# Interface mutations in a minibinder against a tail terminator

The target is the tail terminator of *Aureliella helgolandensis*.

Target sequence: MPTPIQELTIALQSAIAAELSIVIERRKIAYFTPGEVREGKYIIVGIGEDTNAKRGIDLLDLQVDLGYQIALPEPTESNPDPANNIPWSDEQEQKVDAIKQLFRPDGALRDRAIAGVNYLRMQNTPIYRPDMLLDNQIFTSVIRLEFRSENE

Starting binder sequence: RRAKLRRRYSRRELLELYQEYYNDYRYYYRRYLYYKRNAPGGDAMDEYYDLYKGAEWDLKLFIRAMREQLAQ

Computed backbone of the complex, before any changes:
Amino acid sequence: MPTPIQELTIALQSAIAAELSIVIERRKIAYFTPGEVREGKYIIVGIGEDTNAKRGIDLLDLQVDLGYQIALPEPTESNPDPANNIPWSDEQEQKVDAIKQLFRPDGALRDRAIAGVNYLRMQNTPIYRPDMLLDNQIFTSVIRLEFRSENE
Amino acid sequence: RRAKLRRRYSRRELLELYQEYYNDYRYYYRRYLYYKRNAPGGDAMDEYYDLYKGAEWDLKLFIRAMREQLAQ
Repeated sequence: MPTPIQELTIALQSAIAAELSIVIERRKIAYFTPGEVREGKYIIVGIGEDTNAKRGIDLLDLQVDLGYQIALPEPTESNPDPANNIPWSDEQEQKVDAIKQLFRPDGALRDRAIAGVNYLRMQNTPIYRPDMLLDNQIFTSVIRLEFRSENE
Repeated sequence: RRAKLRRRYSRRELLELYQEYYNDYRYYYRRYLYYKRNAPGGDAMDEYYDLYKGAEWDLKLFIRAMREQLAQ
């Protein structure tokens, strides 16, 4: 029987993929080779499932990470330093922003019931990982989503 | 999954718990309305909307659990 974090992660994978017409891979660990992310990849990972005893009832806090990764393009004469190609990096950030918009107060997935869970908050700080860009030549952005669920 | 009371509470204890849930809900809702009027679409409005909806969800679950105990 799937755990609450597994159920939530699968439901989010399906709902986000449907809303944005994208493919999202569900993984335990995001792999970071440039070959794996040459075409850009959306990844979802169930991160946390913790009990929260709140004021006389037992609840669960659930954390899911939504990642977007794409390898830097190869340098060319017209683009000799891809790590500093602002229009390209802006484009990648806009793809991540499209996911964030789904969970704004007026977003398509904000008040939509997903198996008895309630959205709590979202974090996308930093917007991208400079260490991944510099050291691995991969643009990496992570959105952390937090939800609350009934426990029992 | 269905959240339940952690134990059987007296009516006085249930009232005290209810007041705590209700006070959070009311506080966040009033803060959300303040920022909706004074800084619409800003980060503070969005943050208090999230807190208000979370407190609302928690309050509804507590009320349901309380009613189930009272019906026994």

All structures and effects described here are computed by a model and, though plausible, have not been verified by measurement.

## The second helix and the N-terminal loop

The first mutant carries D58N. In the binder's second helix, Asp58 forms salt bridges with target Lys54 and Arg148. Predicted affinity falls. Asn58 only grazes these residues and target Leu59, which suggests that the basic pair needs a negative charge opposite it.

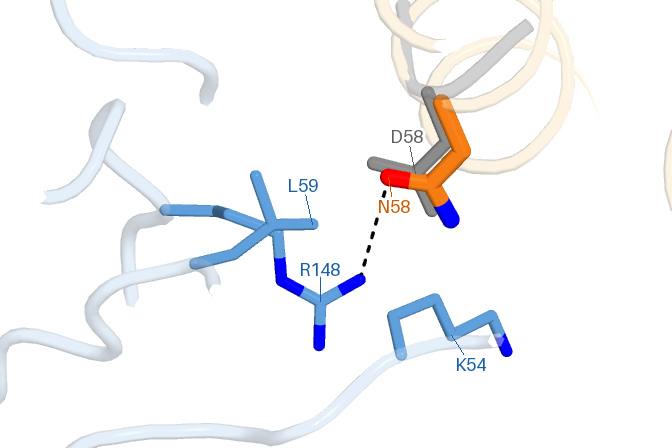
D58N near target Lys54, Leu59 and Arg148, with the old side chain gray, the new one orange and target residues blue. Throughout, dashed lines are the polar contacts of just the one model drawn; the text goes by what most predictions agree on, which may be fewer bonds.

A3N+W57R alters the binder's loop residue Ala3, whose backbone hydrogen-bonds to target Glu150, and its helical Trp57, which lies against target Asn118, Arg148, Ser149 and Glu150. This mutant comes out far behind in the prediction, and the model cannot place it reliably. Exchanging a broad ring for a positive charge beside target Arg148 may be responsible, although A3N could contribute.

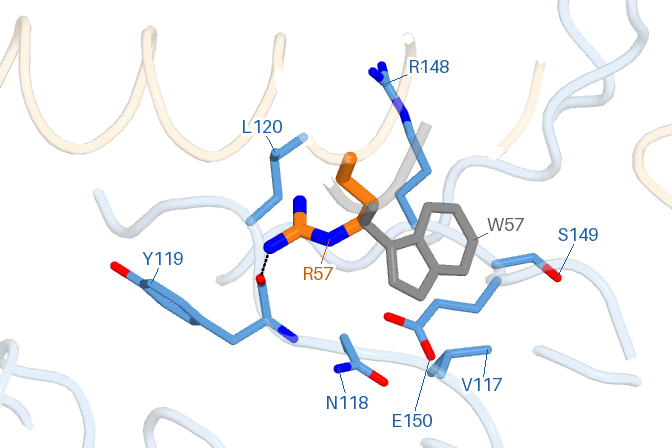
W57R amid target Asn118, Arg148, Ser149 and Glu150.

In R2T+R64E, binder Arg2 only brushes target Glu150 and Glu152, whereas Arg64, in the second helix, forms a salt bridge with Glu150. Predicted affinity drops sharply. Thr2 remains peripheral, Glu64 finds no lasting partner, and binder Ala3 and Trp57 lose their packing against Glu150. Charge repulsion is the likeliest cause, though the mutations are not separated.

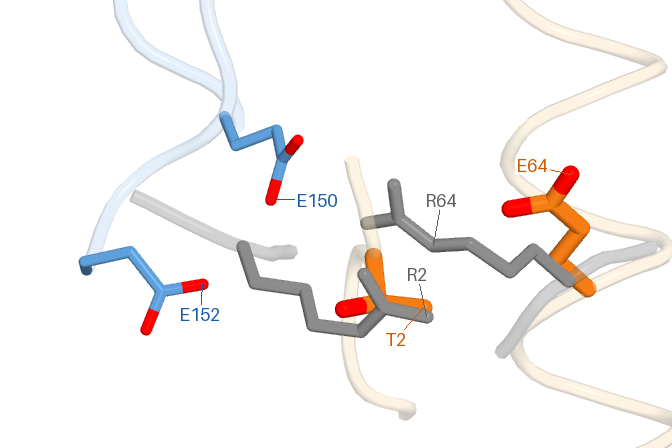
R2T+R64E beside target Glu150 and Glu152.

K4R replaces a binder loop lysine that skims target Gly56, Ile57 and Asp58. The prediction is essentially unchanged. Arg4 keeps the charge and adds only a faint contact with target Glu152.

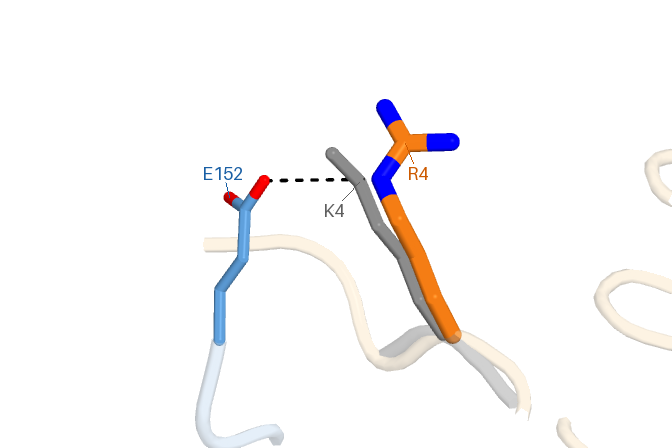
K4R near target Glu152.

L5N+G41Y affects two binder loops, where Leu5 lightly touches target Gly56 and Ile57, and Gly41 grazes target Arg104. A large fall in predicted affinity follows. Asn5 just reaches target Asp58, and Tyr41 makes no stable contact. Despite new contacts around target Gly56 and Ile57, binder Arg1 and Ala3 release target Glu7 and Glu150, respectively. Either mutation might have displaced the N-terminal loop.

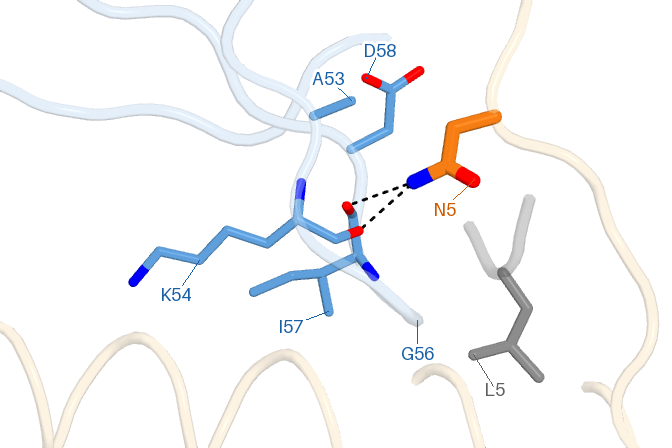
L5N near target Gly56, Ile57 and Asp58, with the old binder superposed on the new pose.

## Around the target's Arg55 loop

R2E+E20Y changes the binder's peripheral Arg2 and, in its first helix, Glu20, which forms a salt bridge with target Arg55. The mutant comes out behind in the prediction. Glu2 scarcely meets target Glu150, and Tyr20 rests against Arg55 without pairing with its charge. Binder Asp24 also loses its bridge to Arg55, and Arg1 its bridge to target Glu7, so both regions appear disturbed.

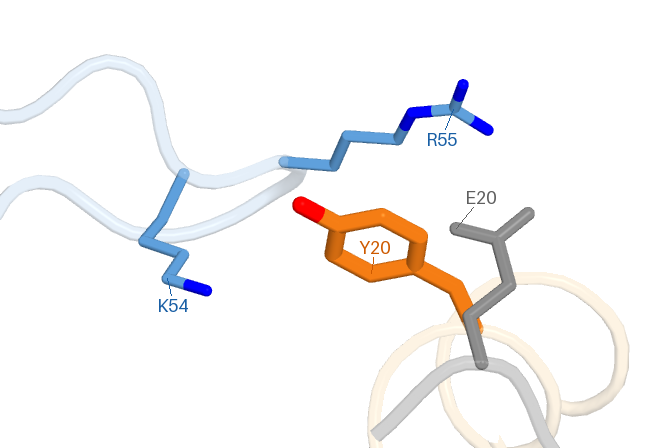
E20Y beside target Lys54 and Arg55.

E20F replaces the same partner of target Arg55, this time alone. Predicted affinity falls. Phe20 lies against the arginine, but the bridge from binder Asp24 again disappears, as does packing between binder Asp58 and target Lys54. An aromatic ring here probably pushes the target loop away from its other partners.

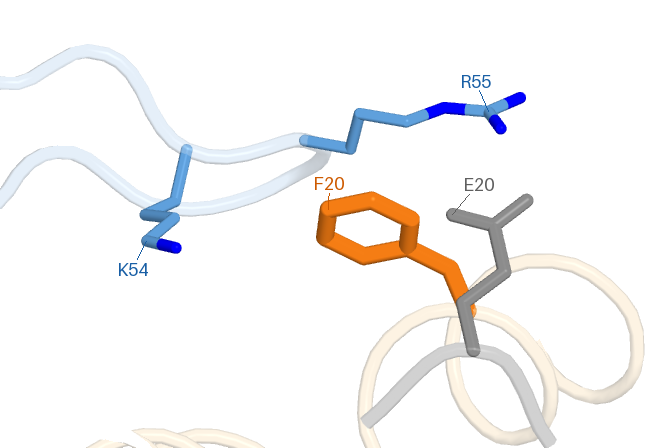
E20F beside target Lys54 and Arg55.

R6H concerns the binder's loop residue Arg6, which shares a backbone hydrogen bond with target Gly56 and a salt bridge with target Asp58. The mutant draws level with the parent sequence in the prediction. His6 preserves the backbone bond, hydrogen-bonds to target Asp58 and the Ile57 backbone, and contacts Ala53, apparently compensating for the lost bridge.

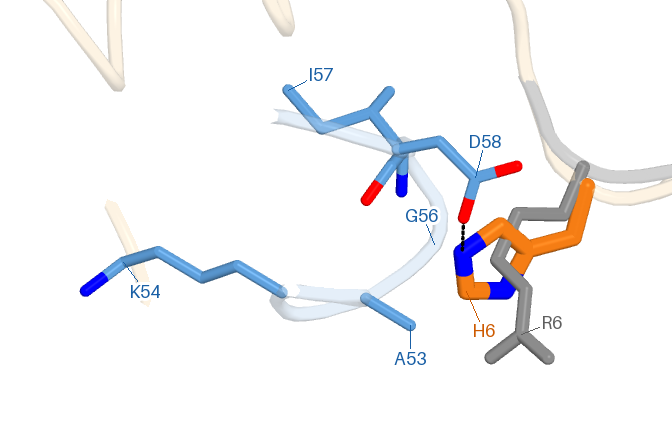
R6H among target Ala53, Gly56, Ile57 and Asp58.

R6Q+Y21F changes that arginine together with binder Tyr21, a first-helix residue that covers target Lys54, Arg55 and Ile57 and hydrogen-bonds to the Arg55 backbone. Predicted affinity holds steady. Gln6 retains hydrogen bonds to target Gly56 and Asp58, while Phe21 keeps the packing, so the tyrosine hydroxyl seems dispensable.

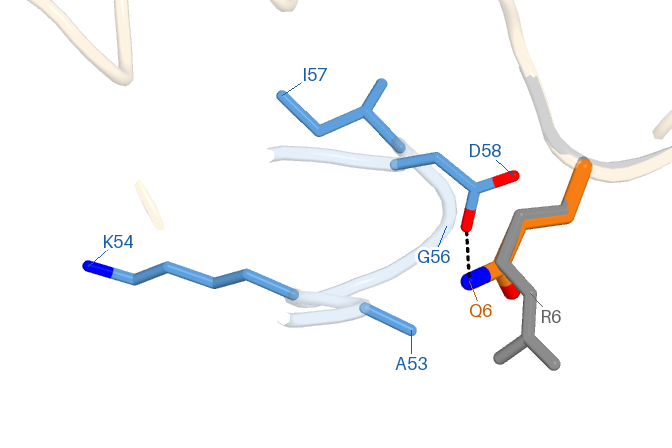
R6Q near target Gly56, Ile57 and Asp58.

## The target strands and their flanking loops

K4I+W57L replaces the binder's marginal Lys4 and the tryptophan spanning target Asn118, Arg148, Ser149 and Glu150. The prediction puts this mutant behind. Ile4 stays marginal, while Leu57 reaches Asn118 and Arg148 but not the other two. Binder Arg1 and Ala3 also let go of target Glu7 and Glu150. Leucine is probably too small for this surface, although K4I may share the blame.

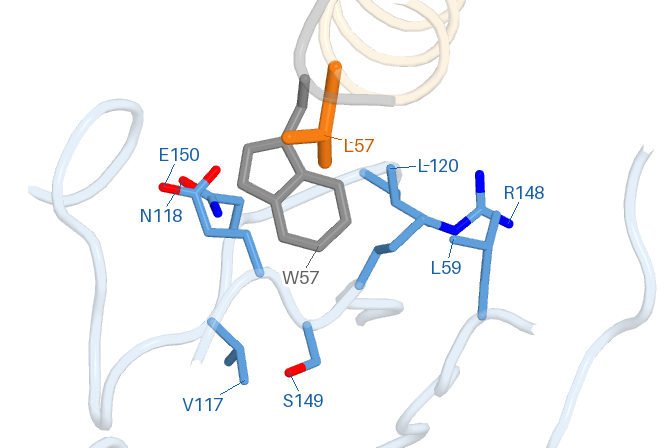
W57L facing target Asn118, Arg148, Ser149 and Glu150.

D58E+L61I alters two second-helix residues: binder Asp58, paired with target Lys54 and Arg148, and Leu61, which rests on target Glu150. Predicted affinity rises, and the mutant becomes the parent sequence. Glu58 retains both salt bridges and, like binder Trp57, now lies against target Leu59. Ile61 maintains the Glu150 contact. The longer acid plausibly fits better without sacrificing charge, but neither mutation is tested alone.

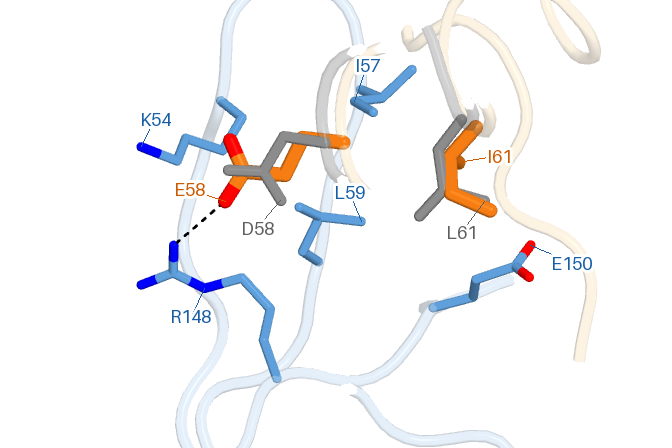
D58E+L61I with target Lys54, Leu59, Arg148 and Glu150.

E20Y+F62L changes binder Glu20, still bridged to target Arg55, and second-helix Phe62, which brushes target Arg55 and Ile57. The result is far behind in the prediction, with no dependable binding arrangement. This fits the earlier trouble with aromatic residues at position 20, although contacts cannot explain the size of the loss.

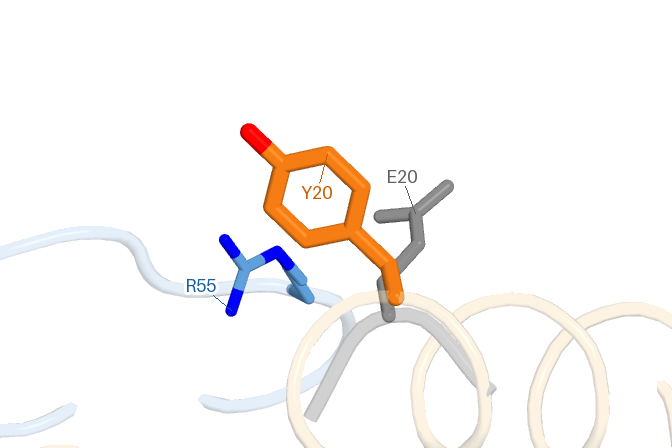
E20Y near target Arg55, with the mutant superposed on the earlier design's pose.

Y49E removes a second-helix tyrosine that lies across target Pro105 and Arg110 and hydrogen-bonds to target Asp111. Predicted affinity declines. Glu49 hardly reaches Pro105, and a new salt bridge from binder Lys53 to Asp111 does not make up the difference. This loop appears to prefer a broad ring to an acid.

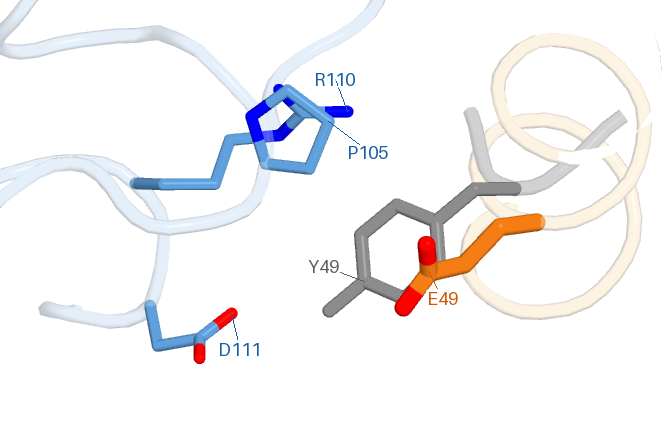
Y49E beside target Pro105, Arg110 and Asp111.

G54T adds a side chain to the binder's second helix, where Gly54 has only slight contact with target Asn118. The mutant comes out ahead in the prediction and is the new parent sequence. Thr54 hydrogen-bonds to target Asn118 and the Tyr119 backbone and nestles against Leu120. Threonine probably fills a gap, with its hydroxyl serving the polar groups and its methyl the leucine.

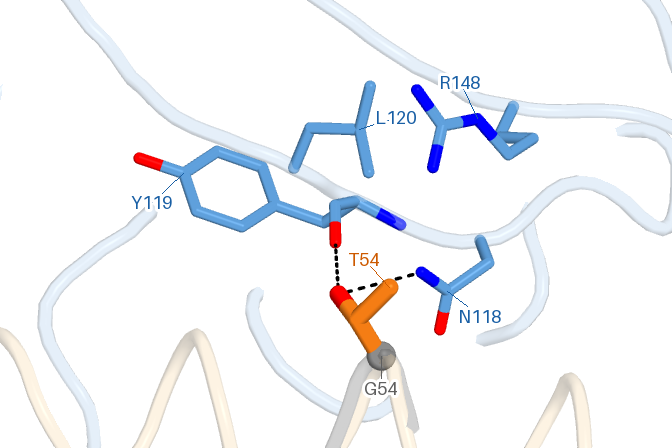
G54T against target Asn118, Tyr119 and Leu120.

E20G+D46V removes two binder acids. Glu20 now has a backbone hydrogen bond as well as a salt bridge to target Arg55, and second-helix Asp46 pairs with target Arg104 while touching Pro105. Predicted affinity rises, so both mutations enter the parent sequence. Gly20 keeps the backbone bond and Val46 the proline contact. Neither salt bridge seems essential: glycine may leave room for Arg55, and valine may suit the nonpolar proline ring, but their contributions cannot be separated.

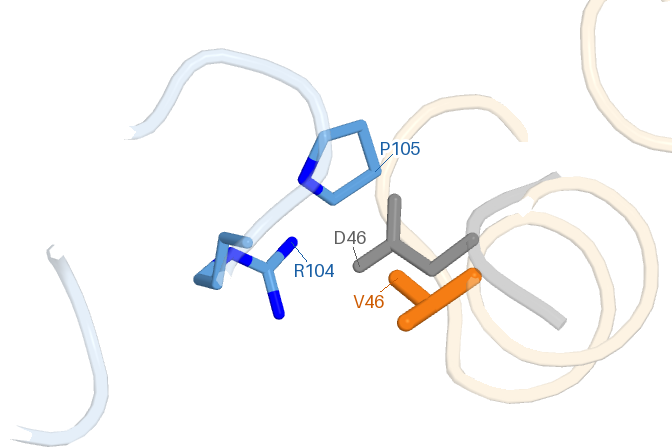
D46V beside target Arg104 and Pro105.

In E47D+D50N, both in the binder's second helix, Glu47 has no persistent target contact, while Asp50 bridges to target Arg110 and touches Tyr119. Predicted affinity stays about level. Asp47 remains unengaged, and Asn50 hydrogen-bonds to Arg110 while still touching Tyr119. Binder Thr54 loses its bond to the Tyr119 backbone.

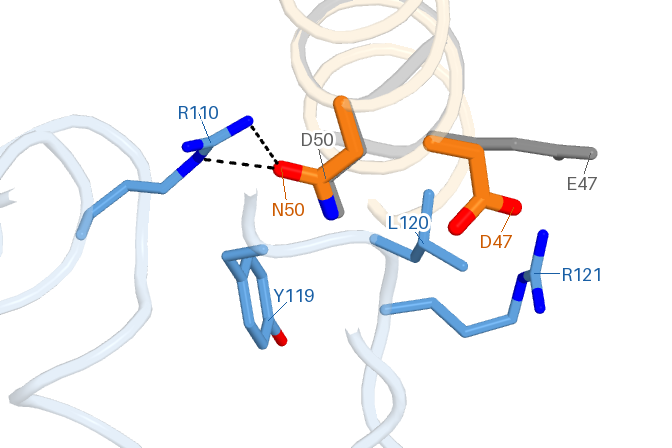
E47D+D50N near target Arg110 and Tyr119.

D50N alone tests the same binder contacts with target Arg110 and Tyr119. Again the prediction shows no clear difference, and the parent sequence is retained. The same bond to Arg110 forms and the same Thr54 bond disappears, suggesting that a neutral polar group suffices here and that E47D matters little.

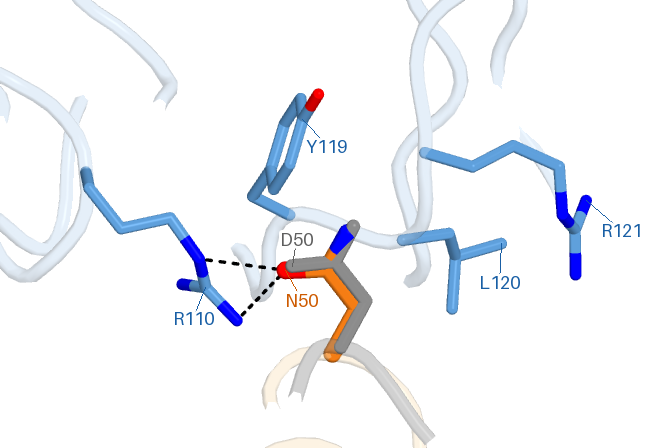
D50N near target Arg110 and Tyr119.

## The interface as a whole

The best design carries E20G+D46V+G54T+D58E+L61I. It comes out far ahead of the starting binder in the prediction, with a confidently modelled interface.

Final binder sequence: RRAKLRRRYSRRELLELYQGYYNDYRYYYRRYLYYKRNAPGGDAMVEYYDLYKTAEWELKIFIRAMREQLAQ

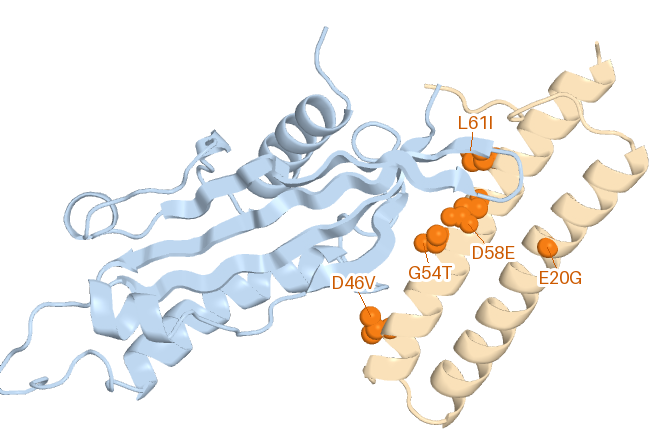
The final complex, with the target pale blue, the binder pale orange and side chains that differ from the start as orange spheres.

The predictions favor a second helix fitted closely to the target's strands. Binder position 57 calls for tryptophan's broad surface, position 58 for an acid facing target Lys54 and Arg148, and position 54 for a small hydrogen-bonding side chain such as threonine. Ile61 and a positive Arg64 meet target Glu150, while aromatic Tyr49 and nonpolar Val46 cover target Pro105. Binder positions 6 and 50 tolerate neutral polar residues, and position 21 accepts tyrosine or phenylalanine.

The predictions disfavor aromatic bulk at binder position 20, an acid at 49 and neutralizing position 58. Evidence from paired mutations also argues against replacing Trp57, reversing the charge at 64, or loosening the hold of binder Arg1 and Ala3 on target Glu7 and Glu150.